A phenylalanine on a helix of the CHAD domain-containing protein from Paraburkholderia lies at the heart of this binding site, surrounded by aromatic and aliphatic side chains with charged ones at the rim. The binder is a nanobody, numbered sequentially along its chain rather than by an antibody scheme. All complexes here are predicted, and effects on binding are judged from those computed interfaces rather than measured.

Target sequence: MSTSSARTPLTKFAQKRVTAAQDQLKKRMHRASKASSSDYSSYHDVRKAGKKVRYLIEFFEPVLKKKQRQSLKNLKQLQKRFGALNDVVASRDLLDAHRASLPDGVDAKAALRALKKKQIRRIKAASKLL

Starting nanobody: QVQLVESGGGLVQAGGSLRLSCAASGYTLDDSIVGWFRQAPGKEREGVAAMEISSGSTLYADSVKGRFTISRDKGKNTVYLQMDSLKPEDTATYYCAAINDDDQSPASLHWGQGTQVTVSS

Computed backbone of the complex, before any changes:
Amino acid sequence: MSTSSARTPLTKFAQKRVTAAQDQLKKRMHRASKASSSDYSSYHDVRKAGKKVRYLIEFFEPVLKKKQRQSLKNLKQLQKRFGALNDVVASRDLLDAHRASLPDGVDAKAALRALKKKQIRRIKAASKLL
Amino acid sequence: QVQLVESGGGLVQAGGSLRLSCAASGYTLDDSIVGWFRQAPGKEREGVAAMEISSGSTLYADSVKGRFTISRDKGKNTVYLQMDSLKPEDTATYYCAAINDDDQSPASLHWGQGTQVTVSS
């Protein structure tokens, strides 16, 4: 029996929300696939969209179809690689912002160069999932 | 720190009622979907009820429709599950969870620790 327009069945609501989030993730992945390696913000958007899809699938898991649940493994891999990239970017930003406060013996220029190399490697790994 | 704390579980005779509470701290439920889930030993977790907090829209699993009612108290940042006409098959650990899927905010998902409901025949 249908409820009023203010309500939907739990399964249909869950599927609609997951599908909408998956469409947004696809759009963000497409944008990132066209971005230069210097445009980290598009990769950050993929990470955020992927996290939303993963959380929605986990939240609604008991009422989702098996097919929708099976995508969770791929989403966890995406979140891992894009998260690792974000960690390097955050480390670079933190190091750069606090350069004058570094302990004696820390070569900030060498550390930033090492983090930049790591960032390039992690962009390459993440881009393979686009 | 974000916490969701369930309370109100216990032992009840078949046909009886319980009211579960899910109180949030460190996190406003206003832009969230809040759900009640349950898991009996040896069984998969299943969804029971959900509310889209901003609209007040509610959704129920077929197994509890007409017997369970989800509601909220805006001032207490709390969501409730009123469980009436309880049956032995309703015996489970009950969990609340909140997800913020607002496009303007980072996604977040929080689970409570659970509260036991036992319905004796």
């Amino acid at each position: 029996m249908s409820t009023s327009s203010a309500r939907t069945p739990l399964t249909k609501f869950a599927q609609k929300r997951v599908t909408a989030a998956q469409d947004q993730l696809k759009k963000r992945m497409h944008r990132a696939s066209k971005a230069s390696s210097s445009d980290y913000s598009s990769y950050h958007d993929v990470r955020k969209a992927g996290k939303k899809v993963r959380y929605l699938i986990e939240f609604f898991e008991p009422v989702l179809k098996k097919k929708q649940r099976q995508s969770l493994k791929n989403l966890k891999q995406l979140q891992k690689r894009f998260g690792a990239l974000n960690d390097v970017v955050a480390s670079r930003d933190l190091l750069d912002a606090h350069r004058a406060s570094l302990p004696d013996g820390v070569d900030a220029k060498a550390a930033l160069r090492a983090l930049k190399k790591k960032q390039i490697r992690r962009i390459k790994a993440a881009s393979k999932l686009l | 720190q974000v916490q969701l704390v369930e309370s109100g579980g216990g032992l009840v005779q078949a046909g009886g009622s319980l009211r579960l509470s899910c109180a949030a701290s460190g996190y406003t439920l206003d832009d969230s979907i809040v759900g009640w889930f349950r898991q009996a030993p040896g069984k998969e977790r299943e969804g029971v009820a959900a509310m889209e907090i901003s609209s007040g829209s509610t959704l129920y699993a077929d197994s509890v429709k007409g017997r369970f009612t989800i509601s909220r108290d805006k001032g207490k940042n709390t969501v409730y599950l009123q469980m009436d006409s309880l049956k032995p098959e309703d015996t489970a650990t009950y969990y609340c969870a909140a997800i913020n899927d607002d496009d303007q905010s980072p996604a977040s998902l929080h689970w409570g620790q659970g509260t036991q409901v036992t319905v004796s025949s």

That phenylalanine, target F59, is enclosed by binder I33, F37, A97, I99 and L109. The nanobody's CDR3 also covers target Y55 and L56, while its L59, in CDR2, lies against target T8, P9, L10 and F13. Binder E52 and D101 form salt bridges with target R17, and binder D103 forms one with target K52. Each variant is built on and compared with the current lead, initially this design.

G35->I, in CDR1, reduces predicted binding. The glycine just grazes target F59, and with isoleucine the nanobody cannot be placed reliably. There may be no room for a branched side chain so near the ring.

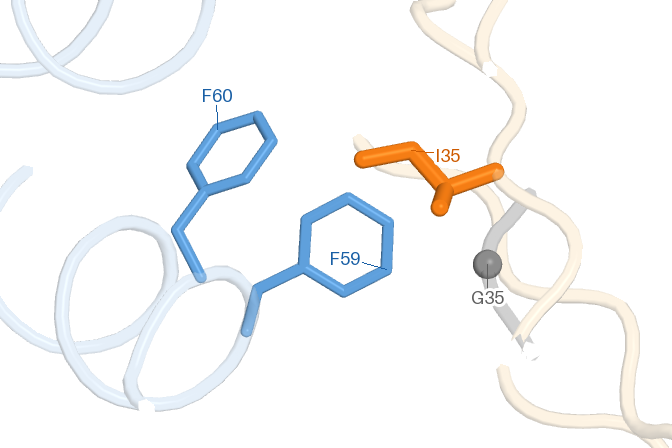
Binder G35->I beside target F59 and F60, with the old side chain in gray, the new one in orange and target residues in blue. Only one of the repeated predictions is pictured each time, with dashes for its possible hydrogen bonds; the text follows the consensus of the predictions, so the two can differ.

I99->L, in CDR3, leaves predicted binding essentially unchanged. Isoleucine rests against target Y55, L56 and F59, whereas leucine meets F59 and F60 in a shifted pose that also brings binder L59 onto target V63. One set of hydrophobic contacts seems to substitute for another, and the current lead keeps I99.

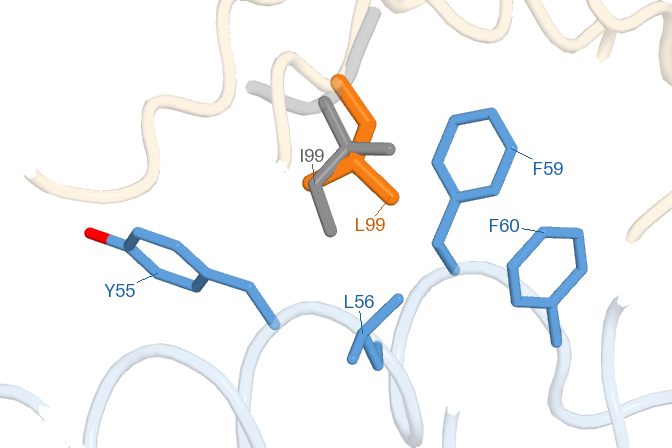
Binder I99->L with target Y55, L56, F59 and F60.

The CDR3 combination I99->F, D102->G and L109->F gives a large predicted loss. Binder I99 and L109 both lie against target Y55 and F59, and D102 brushes target K52, but the variant has no dependable pose. The added rings may crowd the target's aromatics, or glycine may loosen the loop.

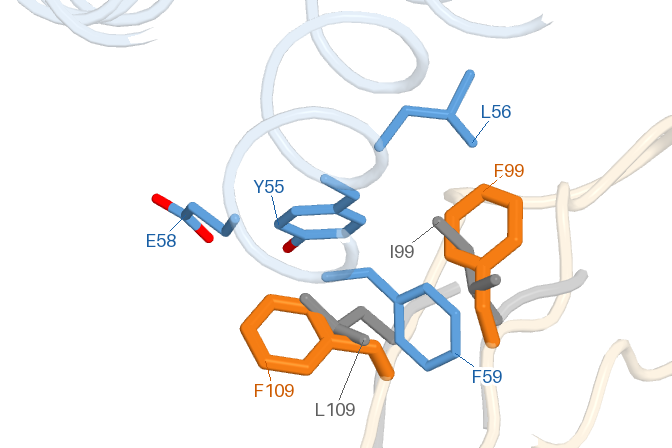
Binder I99->F and L109->F with target Y55, L56, E58 and F59.

With G35->R in CDR1 and S108->A and L109->Y in CDR3, the nanobody heavily underperforms in silico. No convincing complex emerges. Arginine would put bulk and charge beside target F59, and tyrosine replaces a leucine fitted against target Y55 and F59, though neither can be blamed alone.

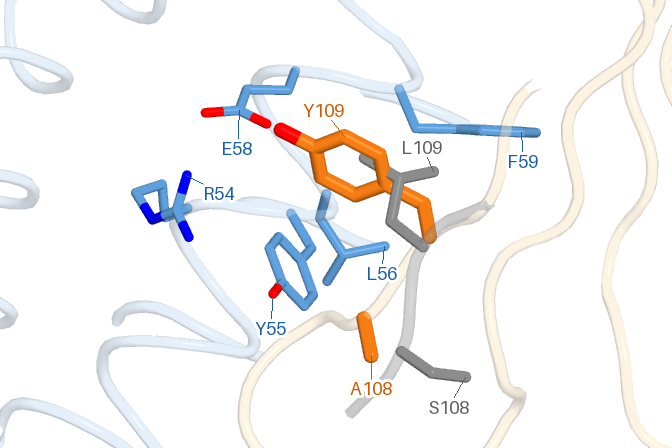
Binder L109->Y and S108->A, laid onto the earlier design's pose, with target R54, Y55, L56, E58 and F59.

S57->G, in CDR2, makes no appreciable difference to predicted binding. Neither serine nor glycine keeps a consistent contact with the target, and the mutation is not adopted.

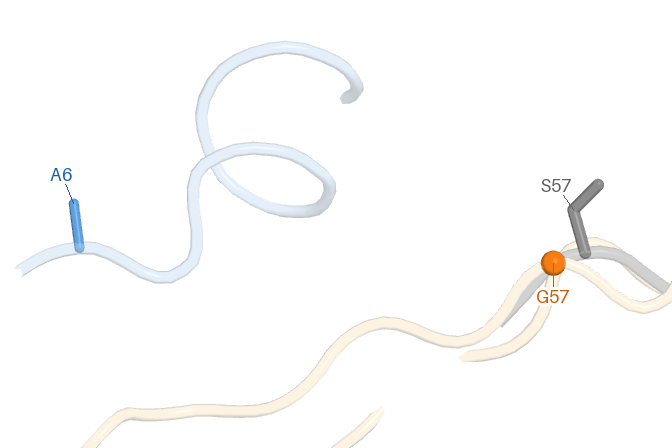
Binder S57->G with target A6.

When T58->N in CDR2 is paired with D101->E in CDR3, the modelled interaction gets weaker. Binder D101 has a salt bridge to target R17 and a backbone hydrogen bond to target K52; the longer glutamate only skims both as the pose moves. Binder position 58 also loses a faint contact with target R7. Preserving the charge does not preserve the salt bridge here.

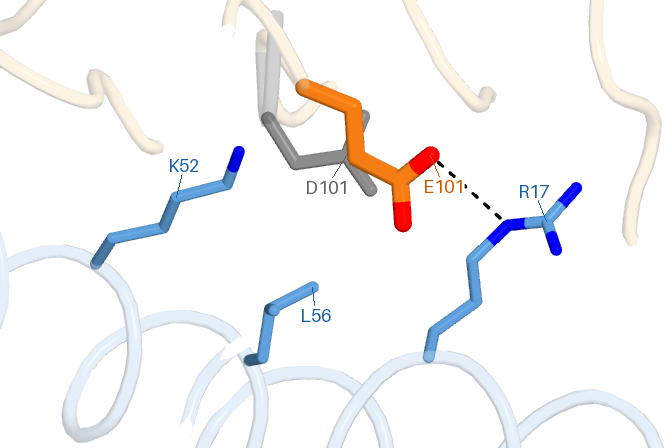
Binder D101->E with target R17, K52 and L56.

A98->W, D101->E and L109->M, all in CDR3, make a poorer predicted binder. Its placement is too uncertain for new contacts to be read. Binder A98 only grazes target F59, and a bulky tryptophan there could disturb the base of the loop, but the other mutations also alter residues that engage target R17, Y55 and F59.

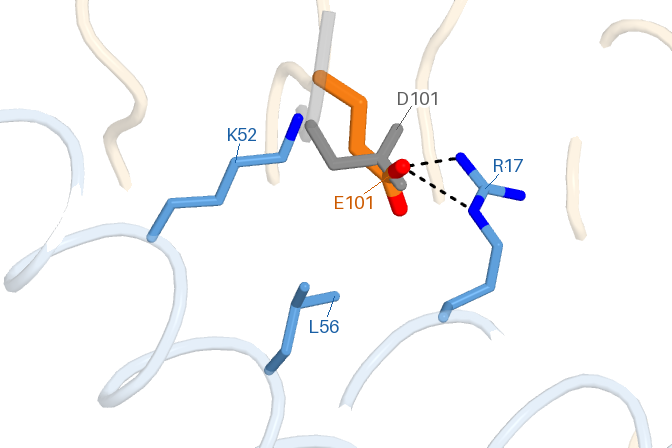
Target R17, K52 and L56 around binder D101->E.

D101->T with D102->S, in CDR3, outperforms the current lead in silico. Threonine gives up the salt bridge to target R17, retains the backbone hydrogen bond to target K52, and now nestles against K52 and L56. Binder position 102 stays in marginal contact with that lysine. Threonine's methyl group plausibly suits the leucine and the lysine's hydrocarbon stem, although shedding negative charge could also matter. Both mutations are carried forward.

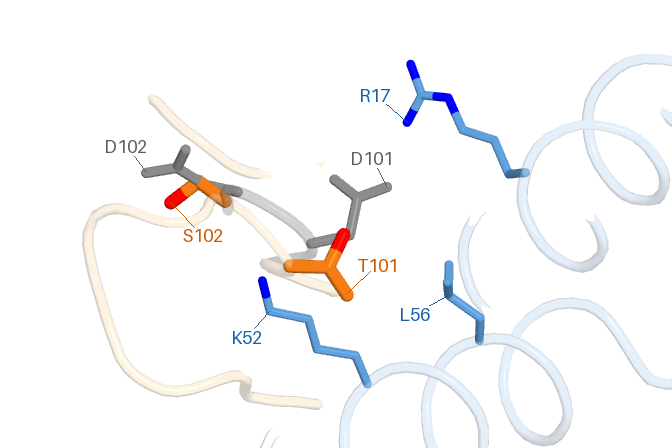
Binder D101->T and D102->S with target R17, K52 and L56.

S102->N and S108->P, in CDR3, sharply reduce predicted binding. Binder position 102 trades a glancing contact with target K52 for one with R17, and position 108 leaves target Y55. The nanobody shifts, gaining contacts with target F60 and V63 but losing the packing of binder F37, L59 and T101 against target P62, F13 and K52, respectively. Proline's constrained backbone may be reshaping the loop.

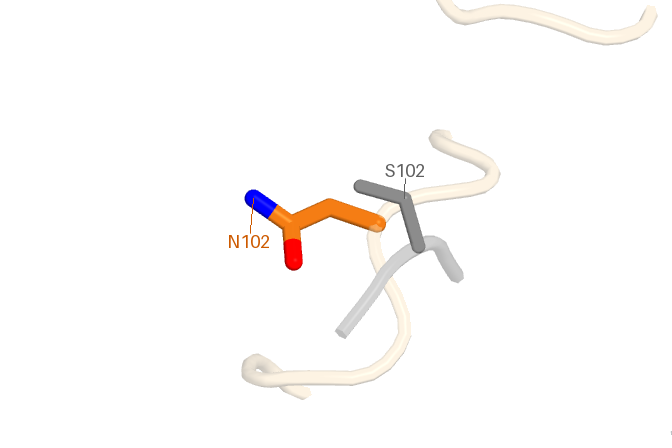
Binder S102->N, with the old binder laid onto the new pose and no target residue near enough to draw.

S57->T, in CDR2, yields a predicted gain and joins the current lead. Neither residue touches the target consistently, so the contacts do not explain the result.

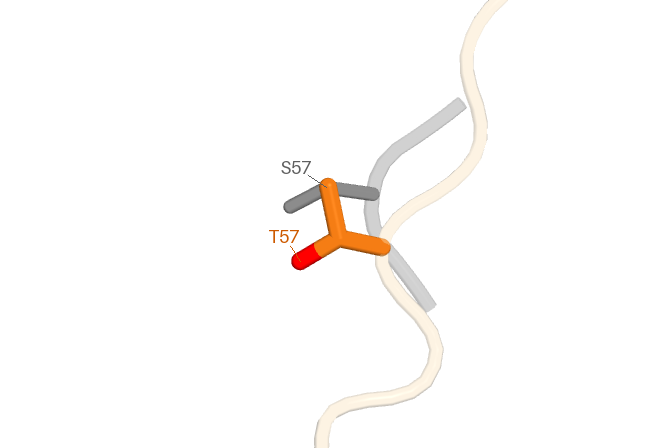
Binder S57->T, with no target residue near enough to draw.

Combining E52->K in CDR2 with S102->F in CDR3 produces a far poorer predicted binder. Binder E52 normally pairs with target R17, and the variant finds no reliable pose. Repulsion between lysine and arginine is a reasonable suspect, but so is a large ring where serine only brushes target K52.

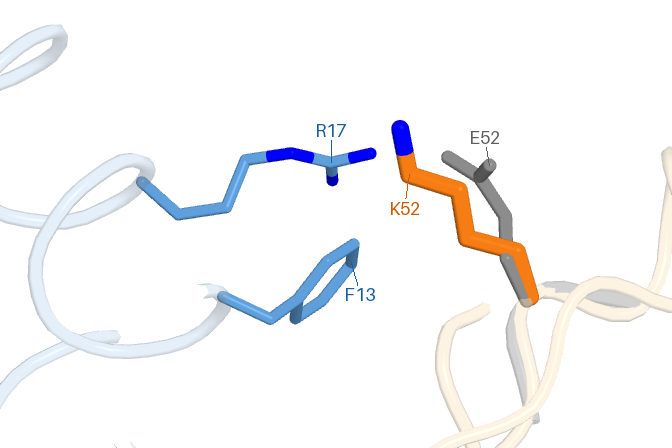
Binder E52->K, laid onto the earlier design's pose, with target F13 and R17.

After S55->D, in CDR2, predicted binding is about the same. This binder position has no lasting target contact in either form, so the new charge apparently finds no partner. Serine stays.

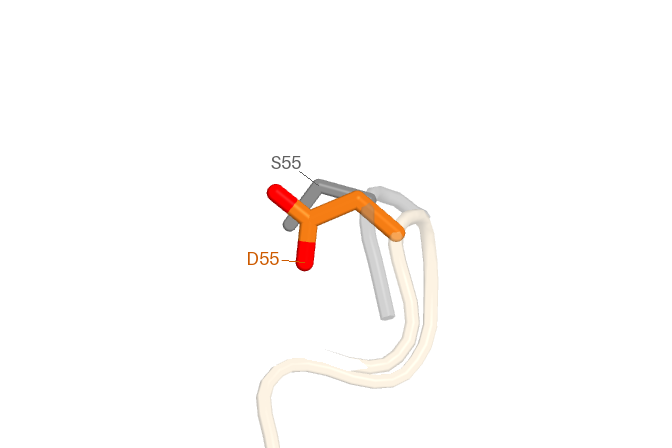
Binder S55->D, with no target residue close enough to show.

T101->N, in CDR3, weakens the modelled interaction. Threonine sits against target K52 and L56, while asparagine makes only slight contact with K52. Because this mutation comes alone, it suggests that the spot prefers a side chain with some nonpolar surface to a polar amide.

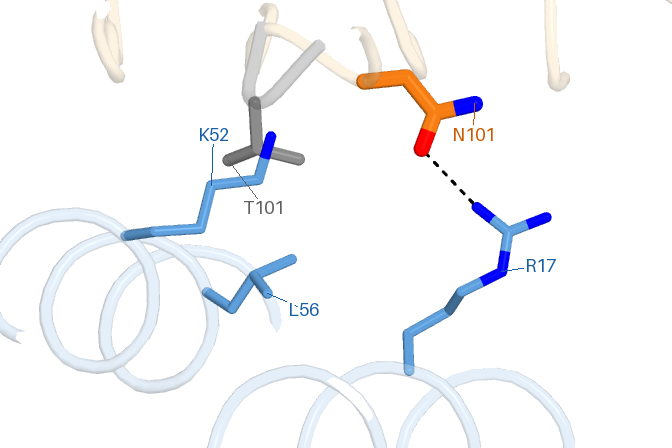
Binder T101->N with target R17, K52 and L56.

The CDR3 pair T101->E and S108->L underperforms in silico by a wide margin. Yet glutamate keeps the packing against target K52 and L56, makes a backbone hydrogen bond to K52 and forms a salt bridge with target R17. Leucine, like serine, merely grazes target Y55. These contacts leave the loss unexplained, and show that an extra salt bridge is no guarantee of a better prediction.

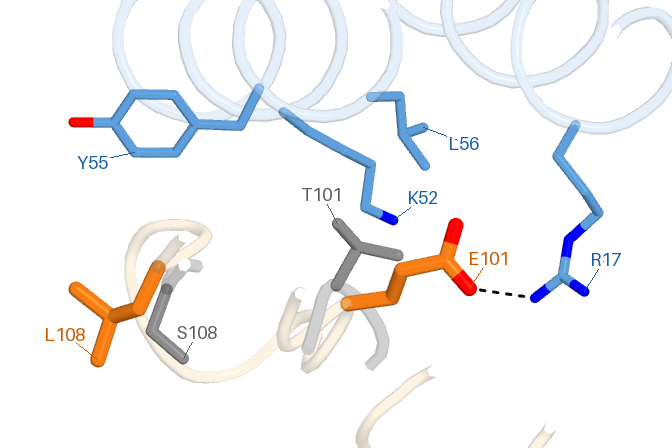
Binder T101->E and S108->L with target R17, K52, Y55 and L56.

With I99->M, S108->Y and L109->Y in CDR3, the modelled interaction gets much weaker. Methionine still reaches target Y55, L56 and F59, binder Y108 stays peripheral, and binder Y109 adds packing and a hydrogen bond to target E58. However, the pose moves, and binder T101 loses its packing against target K52 and L56, as does binder A107 against K52. The larger side chains may gain local contacts at the expense of the rest of the loop.

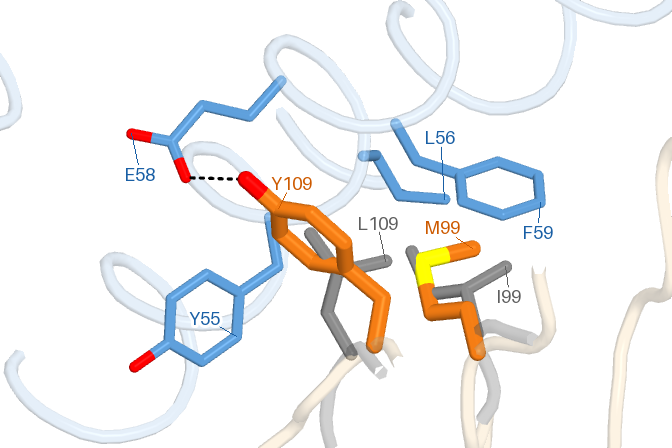
Binder I99->M and L109->Y with target Y55, L56, E58 and F59.

V34->E in CDR1, E52->A in CDR2 and L109->M in CDR3 bring a large predicted loss. Alanine cannot form the salt bridge to target R17 and only brushes target L10, while binder positions 34 and 109 keep their previous partners. In the altered pose, binder S102 gains a backbone hydrogen bond to target K52, but binder F37, L59 and T101 slip off target P62, P9 and K52, respectively. The valine at 34 probably points into the nanobody's core, where a charge would be disruptive, so the missing salt bridge need not be the cause.

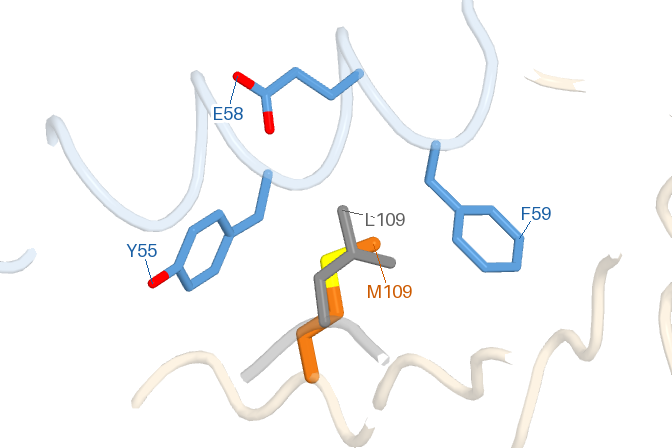
Binder L109->M with target Y55, E58 and F59.

I99->V, T101->V and Q104->R, in CDR3, improve predicted binding. Binder V99 covers target Y55, L56 and F59 as isoleucine does, with less bulk. Binder V101 keeps threonine's shape and its contacts with target K52 and L56, but swaps a hydroxyl for a methyl. Position 104 has no stable target contact before or after. A better hydrophobic fit is plausible, though no single mutation can be credited, and all three enter the current lead.

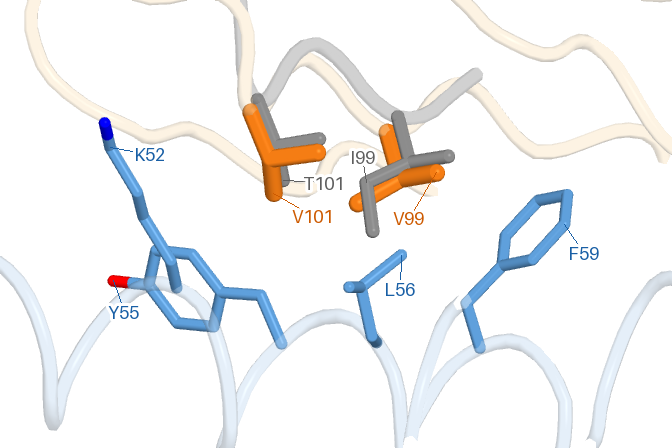
Binder I99->V and T101->V with target K52, Y55, L56 and F59.

E52->V, in CDR2, performs on a par with the current lead in silico. Valine keeps glutamate's contact with target F13 but loses the salt bridge to target R17. That bridge thus appears dispensable, at least when the packing survives. The current lead retains E52.

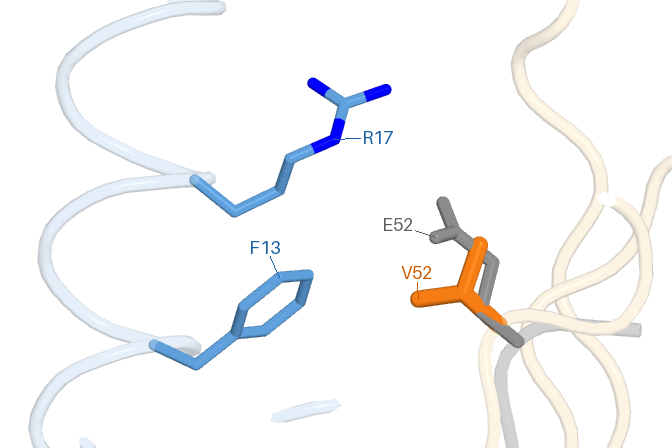
Binder E52->V with target F13 and R17.

The best design carries S57->T, I99->V, D101->V, D102->S and Q104->R. It is a far better predicted binder than the starting nanobody, and its interface is modelled with confidence.

Final sequence: QVQLVESGGGLVQAGGSLRLSCAASGYTLDDSIVGWFRQAPGKEREGVAAMEISSGTTLYADSVKGRFTISRDKGKNTVYLQMDSLKPEDTATYYCAAVNVSDRSPASLHWGQGTQVTVSS

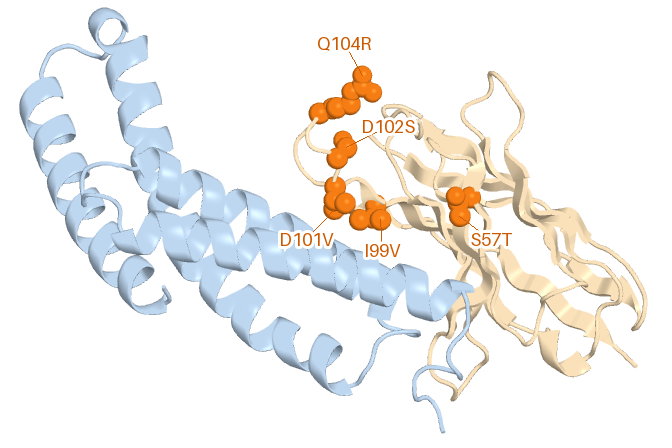
The whole final complex, with the target in pale blue, the binder in pale orange and side chains that differ from the start as orange spheres.

Against this target, the predictions favor compact hydrophobic side chains around target Y55, L56 and F59. Binder I33, A97, V99 and L109, together with framework F37, enclose F59, while binder A107 spans target K52 and Y55 and binder L59 covers target P9, L10 and F13. At binder position 101, they favor a small branched residue, threonine or valine, against target K52 and L56. Threonine is also preferred at binder position 57, for reasons the contacts do not reveal.

At the rim, the favored design pairs binder D103 with target K52, framework R45 with target E61, and binder E52 with target R17, although a valine that still touches target F13 serves about as well as that glutamate. The predictions disfavor bulk at binder G35 and asparagine at binder position 101. They also go against variants with aromatics at binder 99 or 109, glutamate at 34 or 101, lysine at 52 or replacements for S108, though those warnings rest only on combined mutations.